# Fitting a nanobody to a mixed hydrophobic and charged surface

A site that mixes hydrophobic side chains with acids, arginines and exposed backbone poses a chemical problem. A binder must cover the nonpolar surface while supplying partners for any polar groups that it shields from water. Here such a site, mostly helical with adjoining loops, belonged to a DUF924 domain-containing protein from Pseudomonadota, and the binder was a nanobody. All structures and outcomes were computed, so however reasonable the effects on binding seem, they remain unmeasured predictions.

Target sequence: MTSAIDIPEWNAVLDFWFPERCRPDFDVRSHQEYWVWRMRGGADEEIVARFTETAEAAARDELGHWADDPHGRLALIIALDQFPRSIWRDRPT

Starting nanobody: QVQLVESGGALVQPGGSLRLSCAASGFTSPILVMRWYRQAPGKEREWVAGMYANYPSTSYEDSVKGRFTISRDDARNTVYLQMNSLKPEDTAVYYCNVFSGRNYWGQGTQVTVSS

Predicted complex (target, then binder):
């Protein structure tokens, strides 16, 4: 059960990760360039600034209700699998 | 097919220590997060500790910080909870939780801290 009726709370994650959702003119090359830029850490500062609390809440399963919707589940996976990569990029593992 | 098997729960005196184990098997998707929860009688289940499978981050509920340590056998998808300086309020059933595409839960192991 989601608590956000008008705009699902996971949309910020999905709109960030998949810019074509908000940008219908976002073509295949732009997507490839965005993906490469993100892989090389280009989005790290933005991810840390915008999504650290989301990643921490996801880690504690405070966002478990996101998984009740297929889009929310995808956003939850991104928050658990990808955002920590940017948050912890330069730390030894 | 997925199994989470907790072990190590026991009766201990205040100030004592226990180590809980959670052996994870049967997963076909990557394990992303491993967690411990507990549920005392008459209370809701509460998060205790968590760690990422692939990143060097651990976190703890405030009342257990400094006393409990979550850790992992890096070869085996087994997570541990080392519990030191145990108090009667730590008495609960302790549950392992793993997120791998969805949440999975173990059946729990009883920890009782009593004189």
């Amino acid at each position: 059960m989601t608590s956000a009726i008008d705009i699902p709370e996971w949309n910020a994650v999905l709109d960030f990760w998949f810019p074509e959702r908000c940008r219908p003119d976002f073509d295949v090359r732009s997507h490839q360039e965005y993906w490469v830029w993100r892989m090389r850490g280009g989005a790290d500062e933005e991810i840390v600034a915008r999504f650290t609390e989301t990643a921490e809440a996801a880690a504690r399963d405070e966002l478990g209700h996101w998984a009740d919707d297929p889009h929310g589940r995808l956003a939850l996976i991104i928050a658990l699998d990808q955002f920590p990569r940017s948050i912890w990029r330069d730390r030894p593992t | 097919q997925v199994q989470l098997v907790e072990s190590g729960g026991a009766l201990v005196q205040p100030g004592g220590s226990l180590r809980l184990s959670c052996a994870a098997s049967g997963f076909t998707s990557p394990i992303l997060v491993m967690r411990w929860y507990r549920q005392a009688p008459g209370k809701e289940r509460e998060w205790v500790a968590g760690m990422y499978a692939n990143y060097p981050s651990t976190s703890y509920e405030d009342s257990v910080k400094g006393r409990f340590t979550i850790s992992r056998d890096d070869a085996r998808n087994t997570v541990y909870l080392q519990m030191n300086s145990l108090k009667p309020e730590d008495t609960a059933v302790y549950y392992c939780n793993v997120f791998s595409g969805r949440n999975y839960w173990g059946q729990g192991t009883q920890v009782t801290v009593s004189s």

Residues are numbered sequentially along each chain, without an antibody numbering scheme. At the start, the nanobody's CDR1 loop met the target around Asp61 and Leu80, CDR2 reached Pro84 and Trp88, and CDR3 lay against Leu76, Ile77 and Leu80. Each step made one substitution in the best design so far, called the working design, and was compared with it.

## 1. R35Y

The CDR1 substitution R35Y ranked lower than the starting design. Arg35 had formed a salt bridge with target Asp61 and hydrogen bonds to the backbone of target Ala58 and Ala59. The tyrosine variant could not be placed reliably, so its contacts were unknown, but a neutral ring probably could not replace the charged, donor-rich guanidinium group. Arg35 stayed.

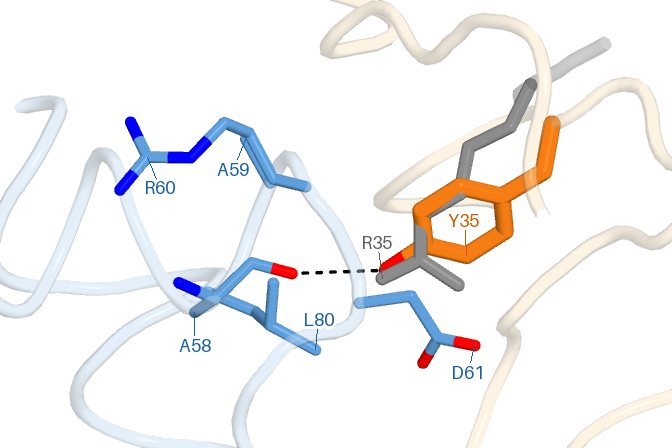
R35Y is shown with the old side chain in gray, the new one in orange, and target residues including Ala58, Ala59 and Asp61 in blue. Dashes in these pictures mark polar contacts in a single prediction; a bond that most other predictions lack is treated as absent in the text.

## 2. S57D

In CDR2, S57D also ranked lower and was dropped. Ser57 had rested against target Trp88, whereas the aspartate variant gave no trustworthy arrangement. A carboxylate is costly to strip of water, which may have made it a poor neighbor for the indole ring.

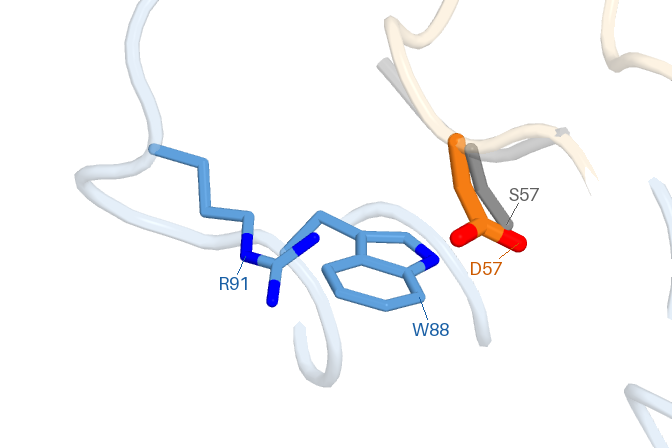
S57D is shown beside target Trp88 and Arg91.

## 3. R35N

With R35N, the design ranked lower, and its position on the target was uncertain. Asparagine can donate hydrogen bonds, but it is short and uncharged. It presumably could not span Asp61 and the neighboring target backbone as Arg35 had, and the starting sequence remained the working design.

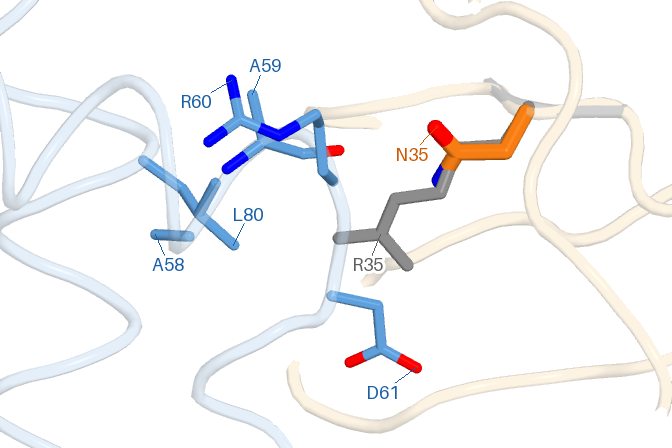
R35N is overlaid on the earlier pose, near target Ala58, Ala59 and Asp61.

## 4. Y55V

Y55V, in CDR2, ranked far higher and became the working design. Tyr55 had touched target Pro84, Arg85 and Trp88 and hydrogen-bonded to the backbone of target Asp81. Valine gave up that bond but kept the packing. Meanwhile, binder Asn54 gained a hydrogen bond to Asp81 and contact with Arg85, and binder Leu32 reached target Ile77. The smaller side chain may have let its neighbors settle closer, so a substitution's value need not lie in its own contacts.

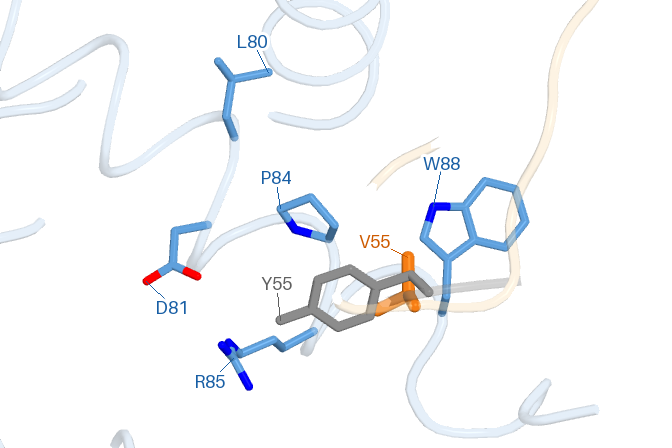
Y55V is shown with target Asp81, Pro84, Arg85 and Trp88.

## 5. V55P

At the same position, V55P ranked far lower. Val55 had fitted against target Pro84, Arg85 and Trp88, but no dependable complex emerged with proline. Although also small and nonpolar, proline restricts the backbone and removes its amide hydrogen, which may have distorted CDR2 at this point. Valine was retained.

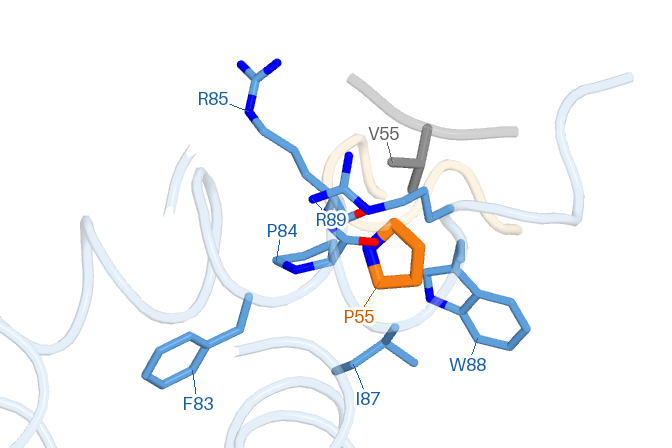
V55P is laid onto the earlier pose, beside target Pro84, Arg85 and Trp88.

## 6. S57I

The design carrying S57I ranked higher and was taken forward. Ser57 had contacted only target Trp88, while isoleucine touched both Trp88 and target Arg91, although binder Val55 lost its own contact with Trp88. Together with the aspartate result, this suggested that the position suited a nonpolar group, able to lie against the indole and perhaps the hydrocarbon portion of the arginine.

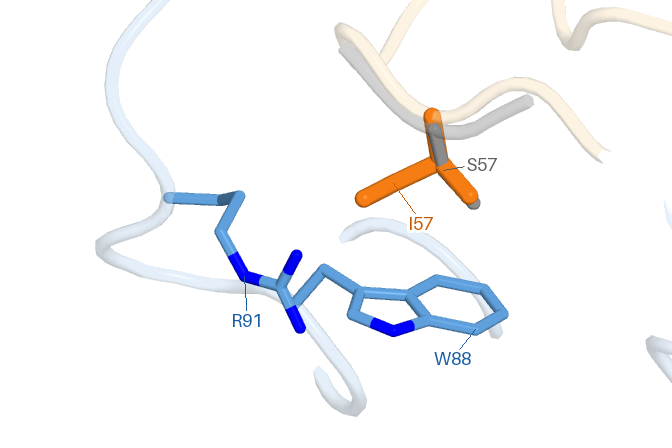
S57I appears with target Trp88 and Arg91.

## 7. Y52R

Y52R ranked far lower, leaving the working design unchanged. In CDR2, Tyr52 had lain against target Ala59, Pro84 and Trp88, with a hydrogen bond to the backbone of target Ala55. The arginine variant had no reliable placement. A flexible, charged chain was probably a poor replacement for a ring among these nonpolar neighbors.

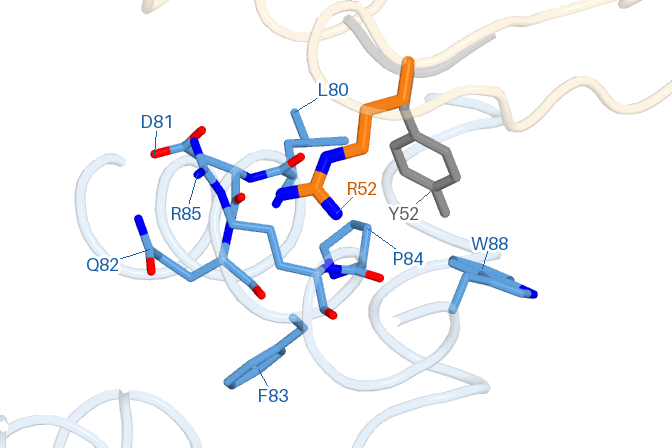
Y52R is superimposed on the earlier pose, near target Leu80, Pro84 and Trp88.

## 8. P56Y

Another CDR2 substitution, P56Y, ranked lower and was set aside. Pro56 had touched Arg91 and Thr93 in the target's terminal loop, and tyrosine kept only the Thr93 contact. The larger ring apparently offered nothing to make up for losing Arg91.

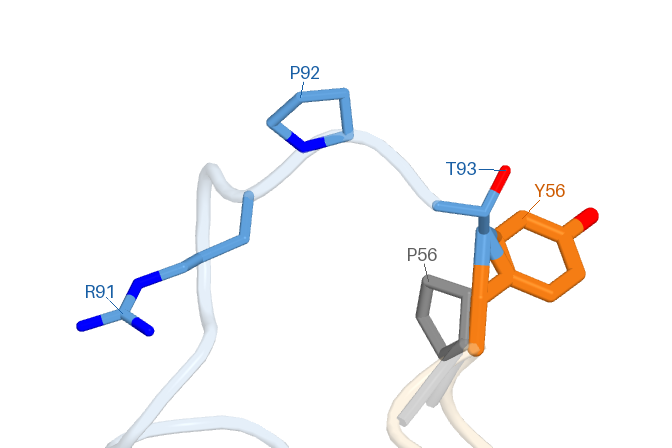
P56Y is shown next to target Arg91, Pro92 and Thr93.

## 9. L32I

The CDR1 variant L32I ranked far lower. Leu32 had nestled against target Ile77, Leu80 and Asp81, and with its isomer the complex could not be modelled with confidence. Isoleucine branches one carbon closer to the backbone, so shape probably mattered here as well as hydrophobicity. Leucine was kept.

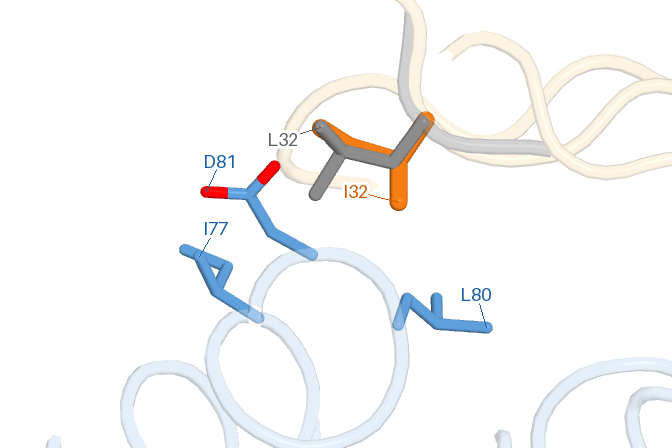
L32I is overlaid on the earlier pose, with target Ile77, Leu80 and Asp81.

## 10. F99Y

Adding a hydroxyl in CDR3 through F99Y gave a design that ranked lower. Both rings contacted target Leu76 and Leu80, and binder Tyr37 even gained a hydrogen bond to target Asp61, so the contacts did not explain the result. One possibility was the cost of bringing a polar group to a hydrophobic patch. Phe99 remained.

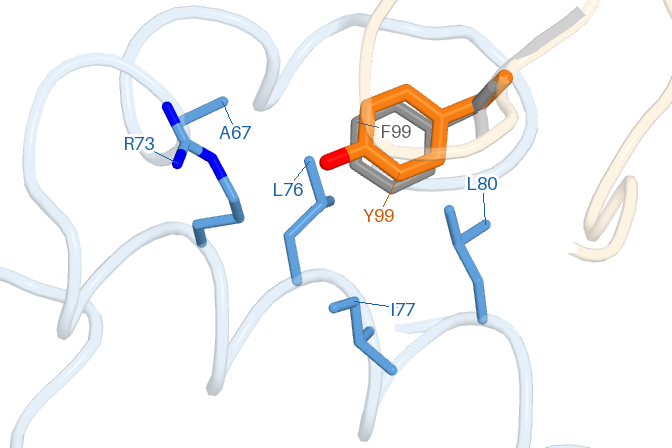
F99Y is shown with target Leu76, Ile77 and Leu80.

## 11. V33E

V33E ranked far lower and was discarded. Val33, in CDR1, had sat against target Ala59 and Leu80, and the glutamate variant found no convincing position. Neither target side chain can compensate a buried charge, which likely made the longer, acidic residue unsuitable.

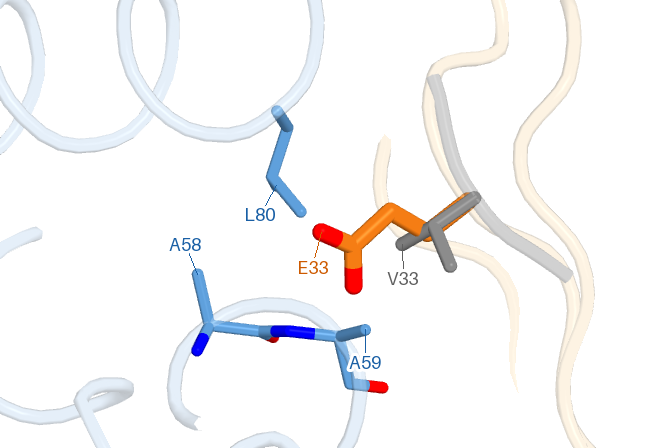
V33E is placed on the earlier pose, beside target Ala58, Ala59 and Leu80.

## 12. R35K

With R35K, the design ranked far lower. Lysine only grazed target Ala59 and Asp61, without arginine's salt bridge or its hydrogen bonds to the target backbone. Positive charge alone was evidently insufficient. Along with the tyrosine and asparagine results, this pointed to a need for arginine's reach and its flat array of donors, and Arg35 was retained.

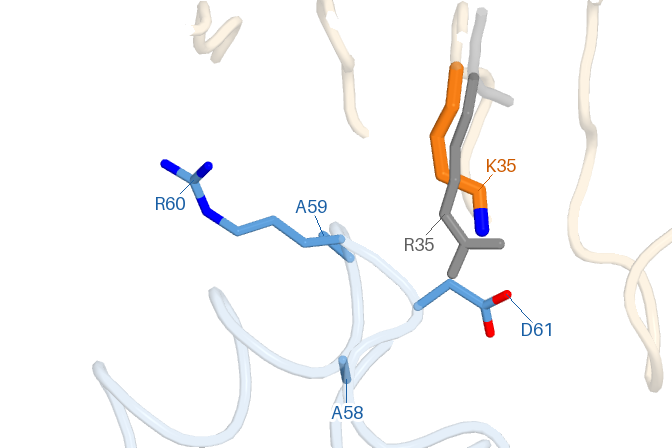
R35K appears with target Ala58, Ala59, Arg60 and Asp61.

## 13. V55M

V55M ranked far lower than the working design. Methionine touched target Pro84 and Arg85 just as valine had, and the losses appeared elsewhere. Binder Val33 parted from target Ala59, and binder Tyr52 lost both its bond to the backbone of target Ala55 and its contact with target Trp88. Like the original tyrosine, the longer side chain may have kept its neighbors from seating well. Val55 stayed.

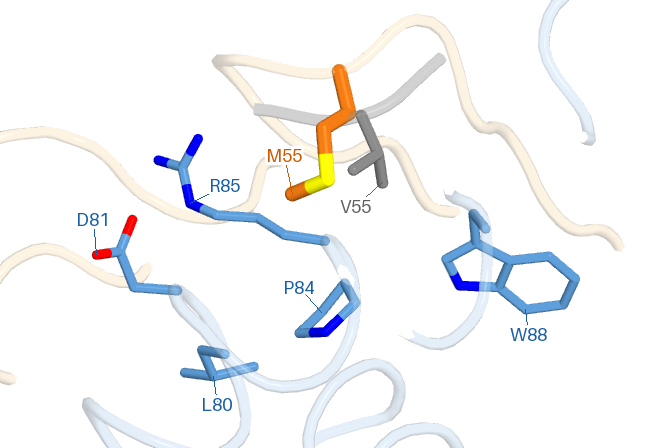
V55M is shown beside target Pro84, Arg85 and Trp88.

## 14. P56D

P56D ranked higher and joined the working design. Where proline had simply touched target Arg91 and Thr93, aspartate formed a salt bridge with Arg91 and also hydrogen-bonded to it through the binder backbone, including a backbone-to-backbone bond. The backbones of binder Ala53 and Asn54 gained bonds to Thr93, and binder Val55 regained target Trp88.

Replacing proline frees an amide hydrogen, but tyrosine had done that too and ranked lower. The benefit therefore probably depended on a short, acidic side chain pairing with the arginine.

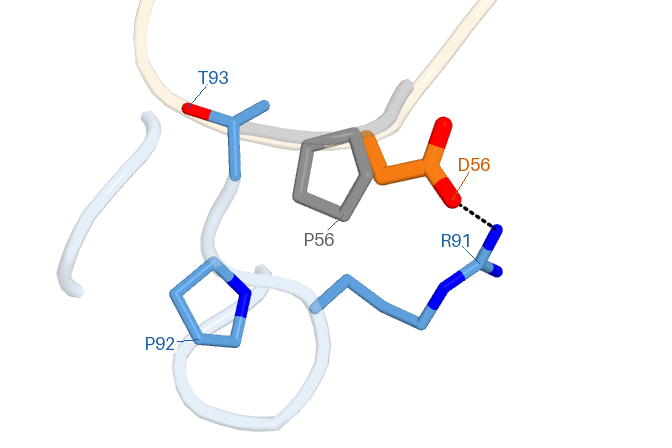
P56D is shown with target Arg91, Pro92 and Thr93.

## 15. L32W

Back in CDR1, L32W ranked far lower and was not kept. Leucine had fitted against target Ile77, Leu80 and Asp81, while the tryptophan variant's placement was unresolved. The indole was plausibly too bulky, consistent with the sensitivity to shape suggested by isoleucine.

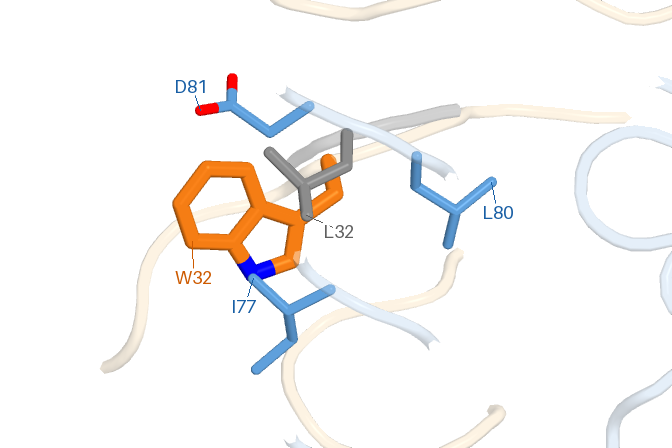
L32W appears beside target Ile77, Leu80 and Asp81.

## 16. Y52F

Y52F ranked about level with the working design, which kept its tyrosine. Phenylalanine lost the hydrogen bond to the backbone of target Ala55 but preserved contact with target Ala59, Pro84 and Trp88. Set against the large drop with arginine, this implied that the ring mattered more than the hydroxyl.

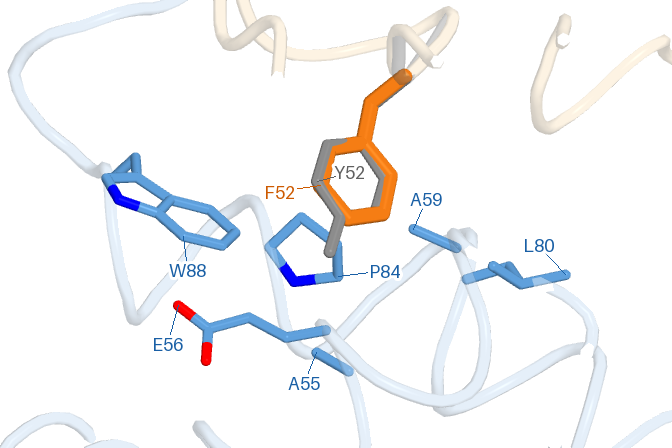
Y52F is shown among target Ala55, Ala59, Pro84 and Trp88.

## 17. L32I

Tried with binder Asp56 now in place, L32I again ranked far lower. No credible arrangement replaced the one in which leucine met target Ile77, Leu80 and Asp81. The added bonds in CDR2 apparently did not relax the demands on this CDR1 position, and Leu32 remained.

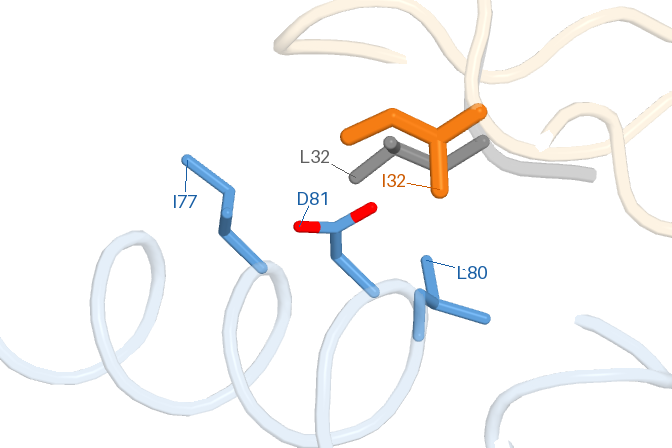
L32I is shown with target Ile77, Leu80 and Asp81.

## 18. G101V

The ranking was essentially unchanged by G101V in CDR3. Gly101 had only brushed target Arg73, whereas the valine's backbone hydrogen-bonded to it. However, binder Phe99 lost contact with target Ile77, and the gain and loss may have offset each other. Glycine was kept.

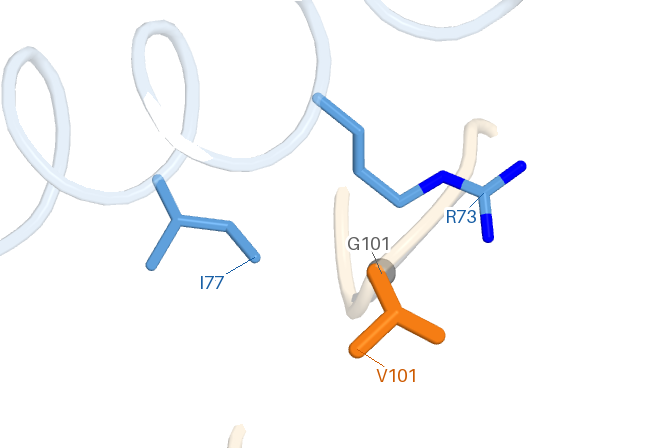
G101V is shown near target Arg73 and Ile77.

## The resulting design

The best design came from step 14 and carried Y55V, P56D and S57I, all adjacent in CDR2. It ranked far higher than the start, and its interface was predicted with confidence.

Final nanobody: QVQLVESGGALVQPGGSLRLSCAASGFTSPILVMRWYRQAPGKEREWVAGMYANVDITSYEDSVKGRFTISRDDARNTVYLQMNSLKPEDTAVYYCNVFSGRNYWGQGTQVTVSS

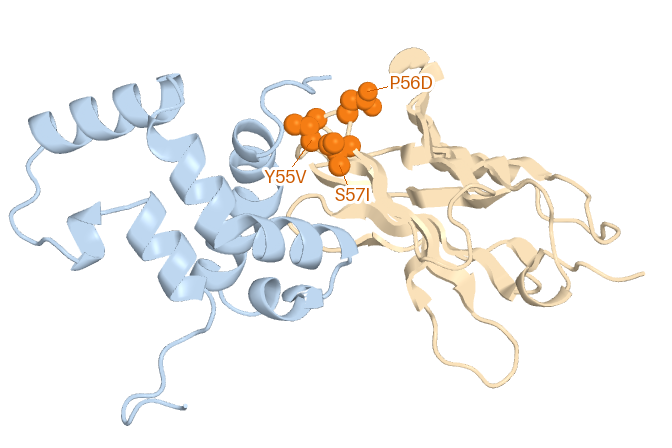
The final complex is shown with the target in pale blue, the binder in pale orange, and the side chains that differ from the start as orange spheres.

## What the predictions favored against this target

The predictions favored a polar anchor beside closely fitted hydrophobic contacts. Binder Arg35 supplied the anchor by engaging target Asp61 and the nearby backbone. Binder Leu32, Val33 and Phe99 covered the patch around target Leu80, and an aromatic ring at binder position 52, either tyrosine or phenylalanine, met target Ala59, Pro84 and Trp88. Framework Tyr37 and Trp47 contacted target Arg60 but were never varied.

Predicted binding improved with a compact valine at binder position 55, an aspartate at 56 to pair with target Arg91, and a nonpolar isoleucine at 57 against target Trp88. On the binder, the predictions argued against replacing Arg35, even with lysine, reshaping Leu32 or adding a hydroxyl to Phe99. They also disfavored an acid at 33 or 57, arginine at 52, proline or a long side chain at 55, and tyrosine at 56. Charge was favored where it met a well-placed partner, and at the nonpolar contacts, similar chemistry did not reliably stand in for a matching shape.